# Questions at the interface of a minibinder and an EthD protein

A proline sits amid alanines and valines on a largely helical patch of the target, a bacterial EthD domain-containing protein. A 63-residue minibinder meets this patch with two of its three helices. Every structure here is a computed model, and every binding outcome is predicted from such models, not measured.

Target sequence: MHRLTVLYPPPADEAHFREYYVGTHLPLAAKLPGLRQSQYSFDVASLGGQPRYFAVFHADFDSAEAMAAALGSEAGRAVAADVPNYATGGVEMIHYPLS

Starting binder: EFEKEFFDYLREKWSELLKDKKLKKKDVKQATKTFNFYKNQFPDQKEESKDLEKLVKKLKKRL

Modelled complex:
């Protein structure tokens, strides 16, 4: 299993982020080929100090190659092109194997 | 490689948009927003970013 984790710093408009993400963006992400499972949260907390992130999303794939194929697909390109519509605070994307 | 492939995709998409006889303001606004967002997210793609900037400028001139 290979996990893509997407971290969103706080946007300028949190209400818009919540509404747009759930109503528009997540349906696009659900079309990713090879997607095994995904989860998200808007209630990100820090164990120390102010949280750096407003939201987190993860998506699981069979392998790094499966993840790369999903991101390079038409669906993956549409997902990436949609991010600016809600993520005014930016985005950080990391990926890693799961033990 | 994702960054380069995504910028190549945008270049192809916006090149086709530039040829569209029915070009809409909303499509140009969306391309501009997308470019401004990603030009700072992938700093290692400077040459690809310059190509995209030229395309966005051409799209704006058609409005």

That proline is P84. Residues numbered 71 and above belong to the target, and all others named here belong to the binder. Each step alters the template, meaning the best design so far.

## The aromatic face of the binder

Does E3P+E5N+Y38W weaken or strengthen the binder's predicted grip? It strengthens it, and this design becomes the template. Y38, on helix 2, lies against A80 and P84. W38 keeps its hydrogen bond to the A80 backbone and trades P84 for V83, V91 and M93. The larger ring plausibly covers this nonpolar surface better, though the changes are not tested separately. Position 3 stays off the target, and N5 only grazes R77.

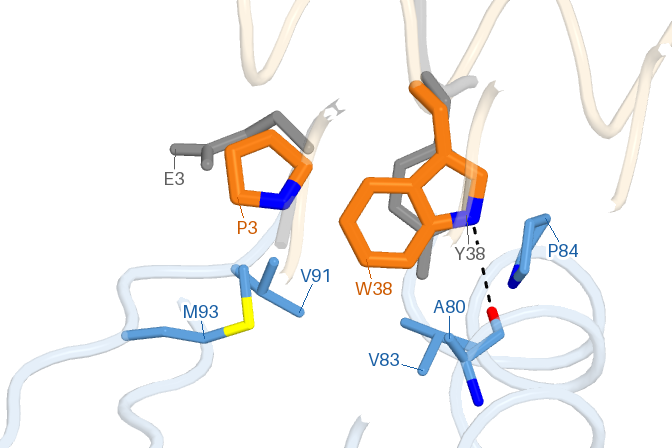
Y38W and E3P with target A80, V83, P84, V91 and M93, showing old side chains in gray, new ones in orange and target residues in blue. These views use one predicted model apiece and draw its polar contacts as dashes; a bond that most other predictions lack is treated as absent in the text.

Would F6Y+Q41M disrupt binding? Yes, severely, by prediction. F6 rests on R77, A80 and A81, and Q41 on V91, but the variant cannot be placed reliably. An added hydroxyl may suit the alanines poorly, although methionine could also be responsible.

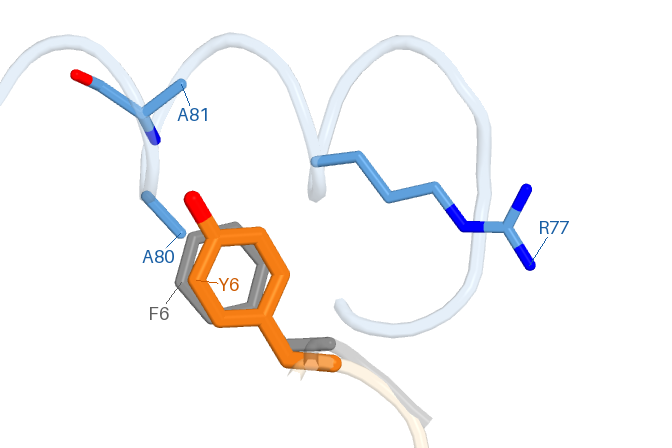
F6Y beside target R77, A80 and A81.

Is Q30P+F42A expected to enhance or reduce affinity? To reduce it greatly, leaving no dependable binding geometry. The changes remove the amide that hydrogen-bonds to N85 and the ring that meets M93. Proline may also distort helix 2.

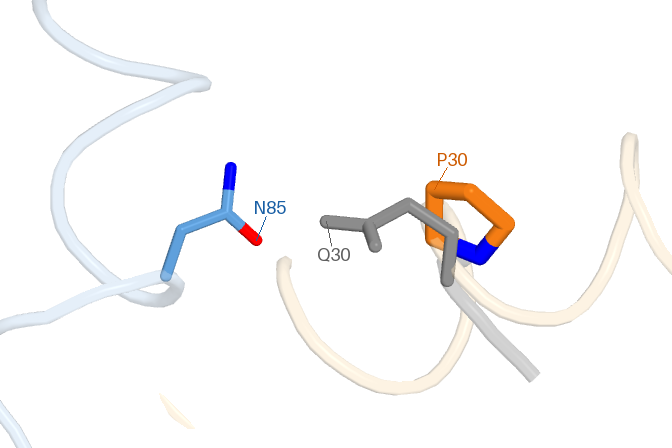
Q30P beside target N85.

Does Y9I+F37L loosen or tighten the modelled grip? It loosens it sharply, and the binder's position becomes uncertain. Y9 leans on R77, while F37 spans V83, P84, A87, G90 and V91. Smaller aliphatic side chains probably cannot cover what these rings do.

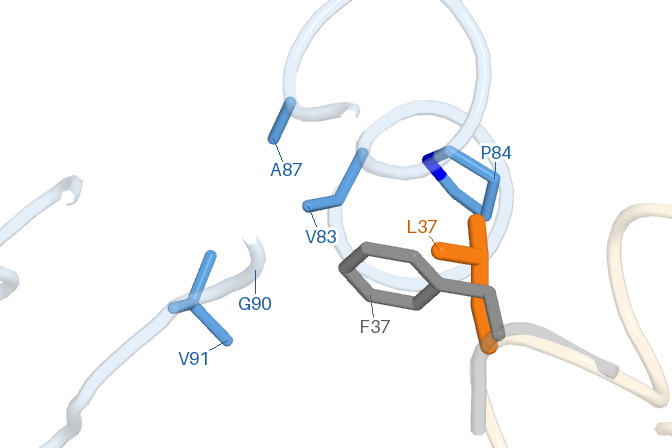
F37L, overlaid on the template's pose, with target V83, P84, A87, G90 and V91.

Would F37Q+W38L upset binding? Yes, predicted binding is far poorer, and no convincing complex emerges. Both rings over V83 and V91 disappear together, and glutamine brings a polar group to a surface that likely offers it few partners.

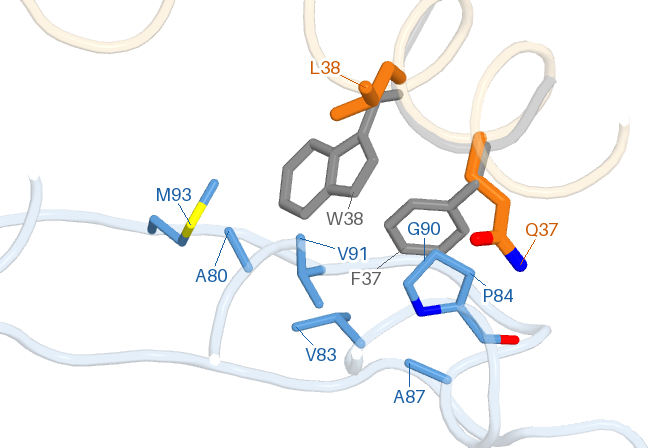
F37Q+W38L, overlaid on the template's pose, with target residues including V83, P84, V91 and M93.

Should W38Q+S49I raise or lower affinity? It is expected to lower it steeply, with no trustworthy placement. S49, on helix 3, has no lasting target contact, so the likelier cause is losing tryptophan's coverage of A80, V83, V91 and M93.

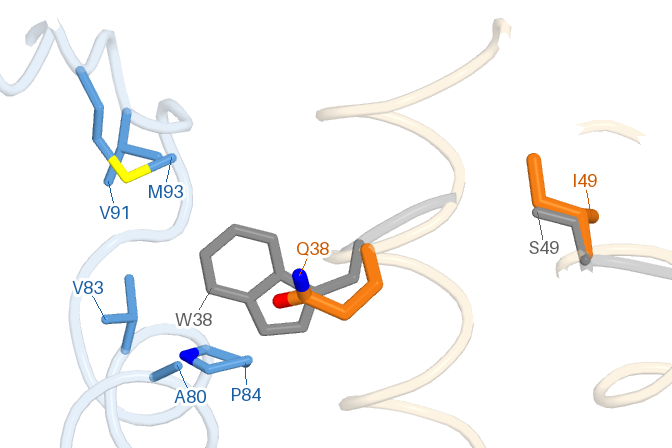
W38Q+S49I, overlaid on the template's pose, with target A80, V83, P84, V91 and M93.

## Around target A80 and A81

Does F6L+T34K weaken or strengthen the computed hold? It strengthens it, and both changes join the template. L6 keeps the phenylalanine's contacts with A80 and A81 but leaves R77. Where T34 only brushes A81 and P84, K34 settles against P84, presumably through its long hydrocarbon stem.

Their neighbours adjust too. Y9 gains A78 and A81, while W38 gains P84 and gives up M93 and A80, hydrogen bond included. The benefit may lie in this overall reseating, and neither change can be credited alone.

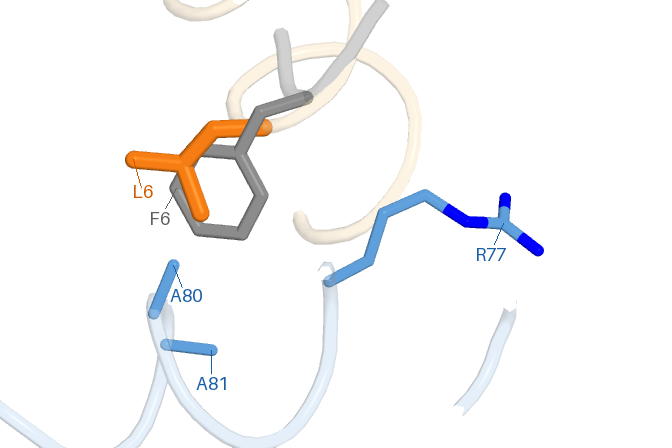
F6L beside target R77, A80 and A81.

Would E1S+L10Y+K22N disrupt binding? Yes, badly, in a prediction that finds no reliable arrangement. E1 and K22 are loop residues without steady target contacts, and L10 just reaches A81. A bulky tyrosine might crowd that spot, but the contacts leave the cause open.

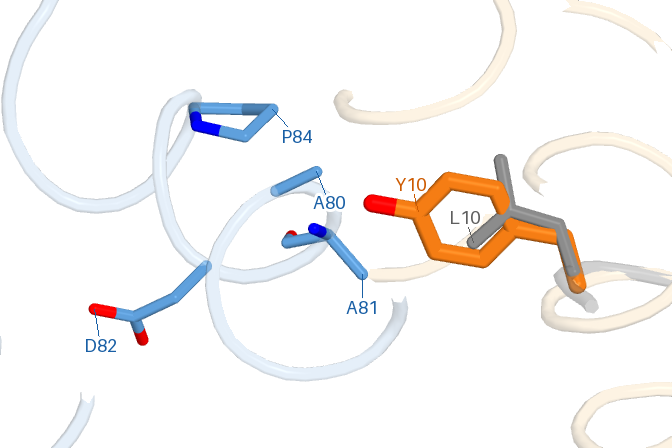
L10Y, overlaid on the template's pose, with target A80, A81, D82 and P84.

## Beside target V91 and M93

Is L10I+Q41W expected to enhance or reduce affinity? To reduce it greatly. W41 reaches V83, V91 and M93, but sacrifices the hydrogen bond that Q41 now makes to the V91 backbone. I10 leaves A81, and the Q30 bond to N85 goes, as do the contacts of W38 with V83 and F42 with M93. New contacts from N5 to R77 and W38 to A81 apparently cannot compensate.

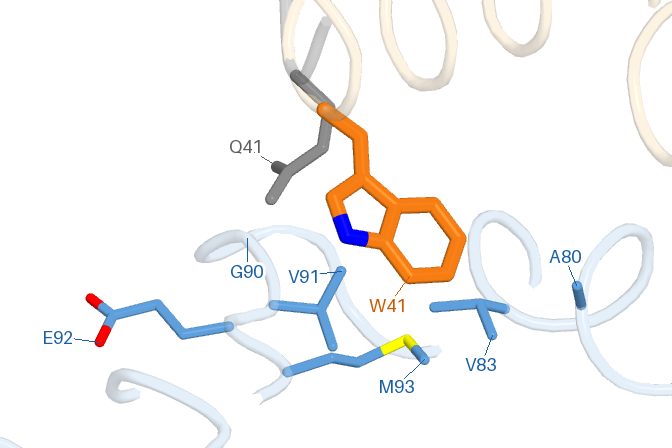
Q41W with target residues including V83, V91 and M93.

Does K34T+Q41F+R62K loosen or tighten the predicted grip? It loosens it considerably. F41 meets V91 and M93 without the backbone hydrogen bond, and F42 again loses M93. T34 only skims P84, although W38 recovers A80 and M93, and position 62 stays off the target. Together with the previous step, this suggests that position 41 is better served by an amide than a ring.

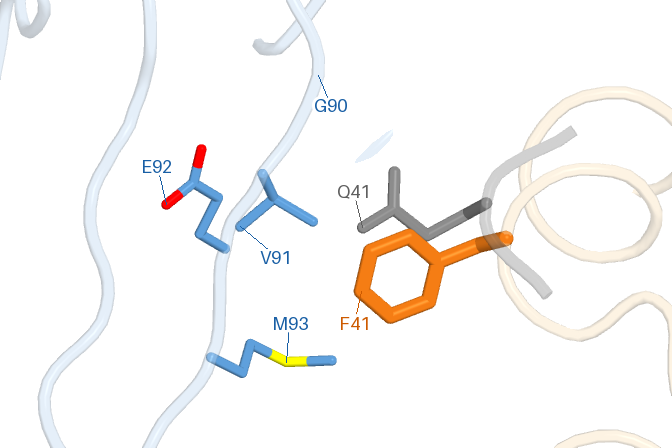
Q41F beside target G90, V91, E92 and M93.

## Along binder helix 1

Would L10Y+W14Y impair binding? Yes, predicted binding is weaker. Y10 turns a glancing contact with A81 into a fuller one and hydrogen-bonds to its backbone, but F42 loses M93. Position 14 engages the target in neither form, so the contacts explain little. The tryptophan may matter within the binder's own fold.

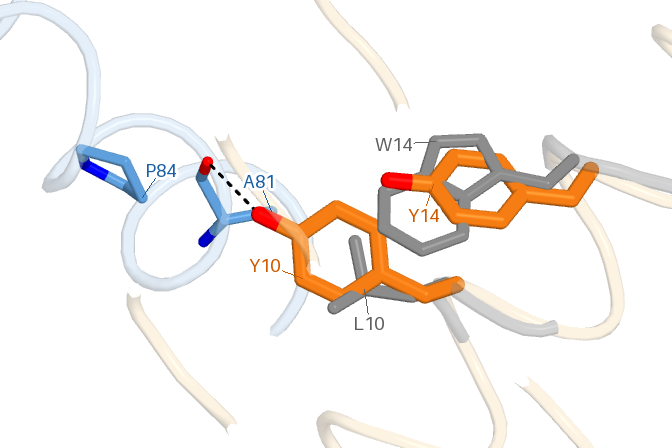
L10Y+W14Y with target A81 and P84.

Should Y9W+E12W+W38I raise or lower affinity? A large drop is expected, and the complex is left poorly defined. Y9 already fits along R77, A78 and A81, and E12 hardly reaches R77. Larger rings there do not rescue a design lacking the tryptophan over V83, P84 and V91, and may do harm themselves.

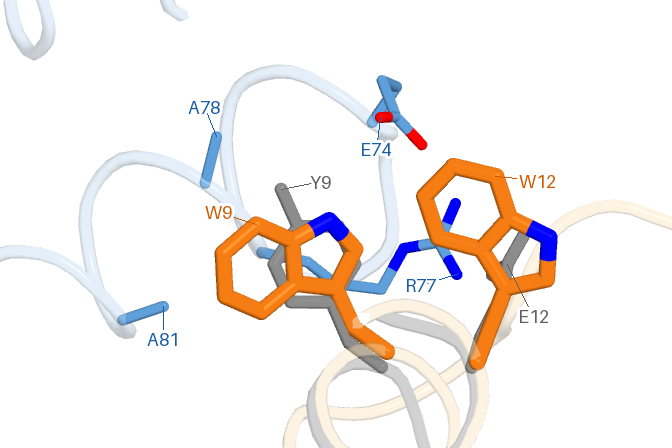
Y9W and E12W, overlaid on the template's pose, with target E74, R77, A78 and A81.

Does F2V+L6I+K34Q weaken or strengthen the modelled hold? It weakens it greatly. F2 bridges L71, A80 and M93, whereas V2 retains only M93. I6 loses A81, and F42 loses M93. Q34 exchanges the P84 contact for a hydrogen bond to the A81 backbone, while K33 takes up P84. Thinner nonpolar coverage probably outweighs these gains.

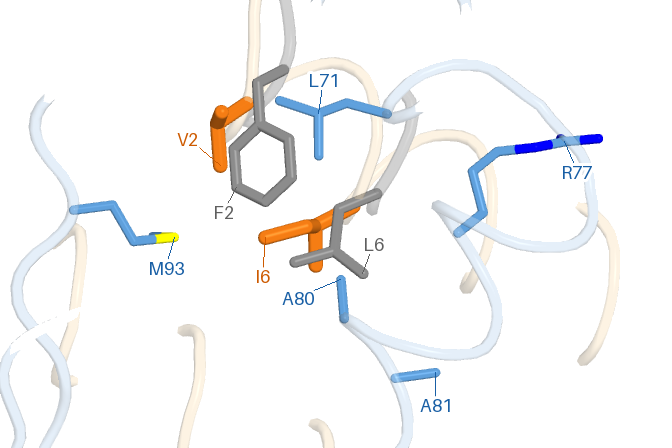
F2V and L6I with target L71, R77, A80, A81 and M93.

Would L10I+K34I disrupt binding? Yes, the predicted loss is large, with no credible docking. L10 lies at the edge of A81, and K34 against P84. Isoleucine branches close to the backbone and may fit either helical site less easily.

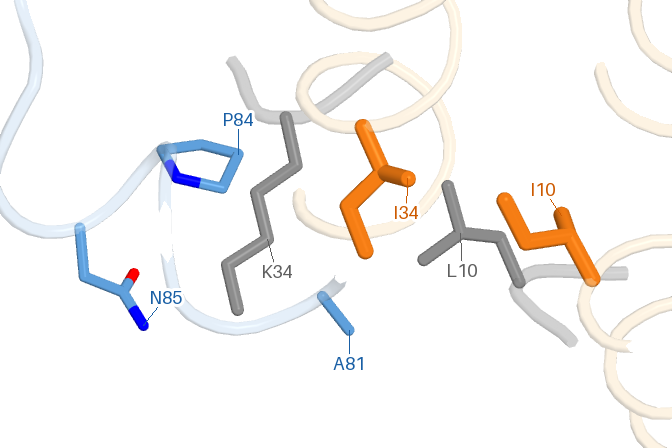
K34I and L10I with target A81, P84 and N85.

Is L6V+W14R expected to enhance or reduce affinity? To reduce it sharply. V6 loses A81 and scarcely reaches A80, even as W38 regains M93 and A80, including the hydrogen bond. Like isoleucine, valine seems poorly shaped to cover both alanines. Position 14 still makes no steady target contact, but arginine could disturb the binder itself.

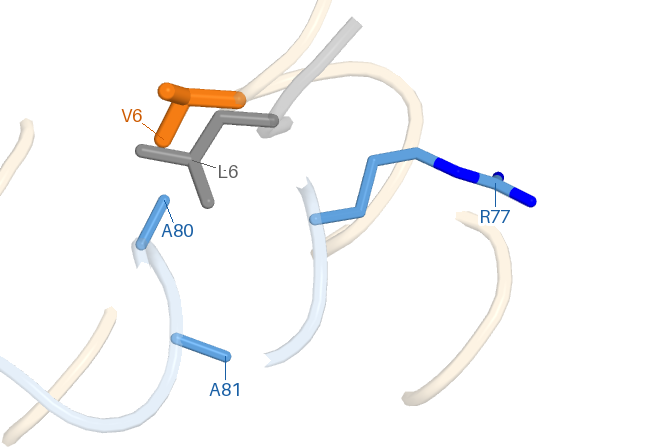
L6V beside target R77, A80 and A81.

## Binder helix 2 over target P84

Does E1S+K33N loosen or tighten the predicted grip? It tightens it, and both changes are carried into the template. N33 lightly brushes P84, where K33 has no lasting contact, and position 1 remains off the target. So small a contact does not really explain the gain.

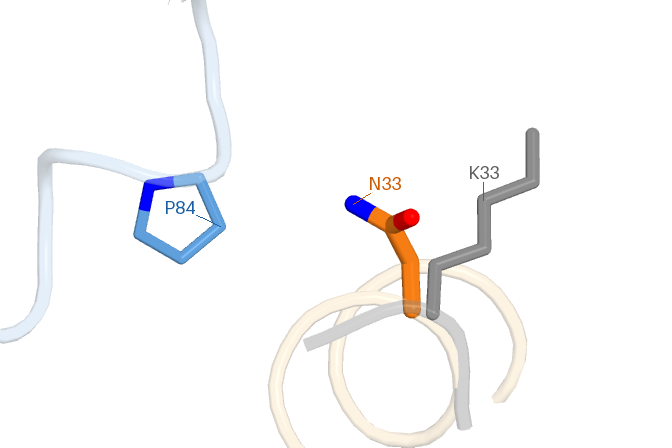
K33N beside target P84.

Would W38V+F42M disrupt binding? Yes, severely, according to the prediction, which cannot seat the binder with any certainty. W38 covers V83, P84, V91 and M93, while F42 now only grazes M93. Shrinking the tryptophan is therefore the likelier cause.

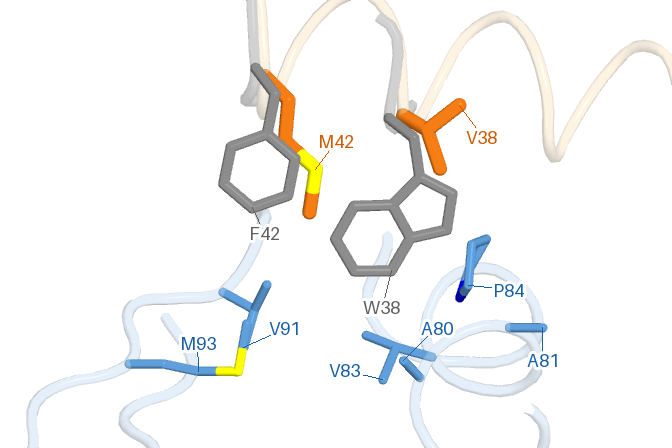
W38V+F42M with target residues including V83, P84, V91 and M93.

## The interface as a whole

The best design carries E1S+E3P+E5N+F6L+K33N+T34K+Y38W. It is predicted to bind far better than the starting binder, and its interface is modelled with confidence.

Final binder: SFPKNLFDYLREKWSELLKDKKLKKKDVKQATNKFNFWKNQFPDQKEESKDLEKLVKKLKKRL

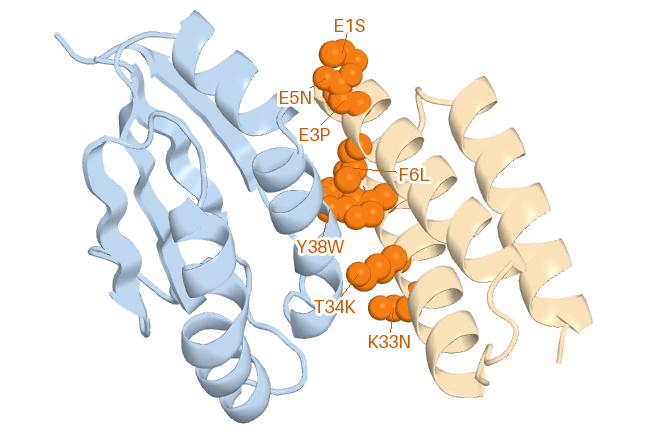
The final complex, with the target pale blue, the binder pale orange and side chains that differ from the start as orange spheres.

What does this target want from a binder? The predictions favor broad aromatic side chains on helix 2, with F37 and W38 sharing V83, P84 and V91. On helix 1, they favor F2 across L71, A80 and M93, leucine at position 6 over A80 and A81, and Y9 along R77, A78 and A81.

Long polar side chains complete the modelled interface. K13 forms a salt bridge with E74, Q30 hydrogen-bonds to N85, and Q41 bonds to the V91 backbone. K34 lies against P84 while bonding to the A81 backbone.

The predictions disfavor designs with smaller, nonaromatic residues at 37 or 38, valine or isoleucine at 6, rings at 41, or tyrosine or isoleucine at 10. Each of these appears only alongside other changes, so the warnings rest on recurring patterns.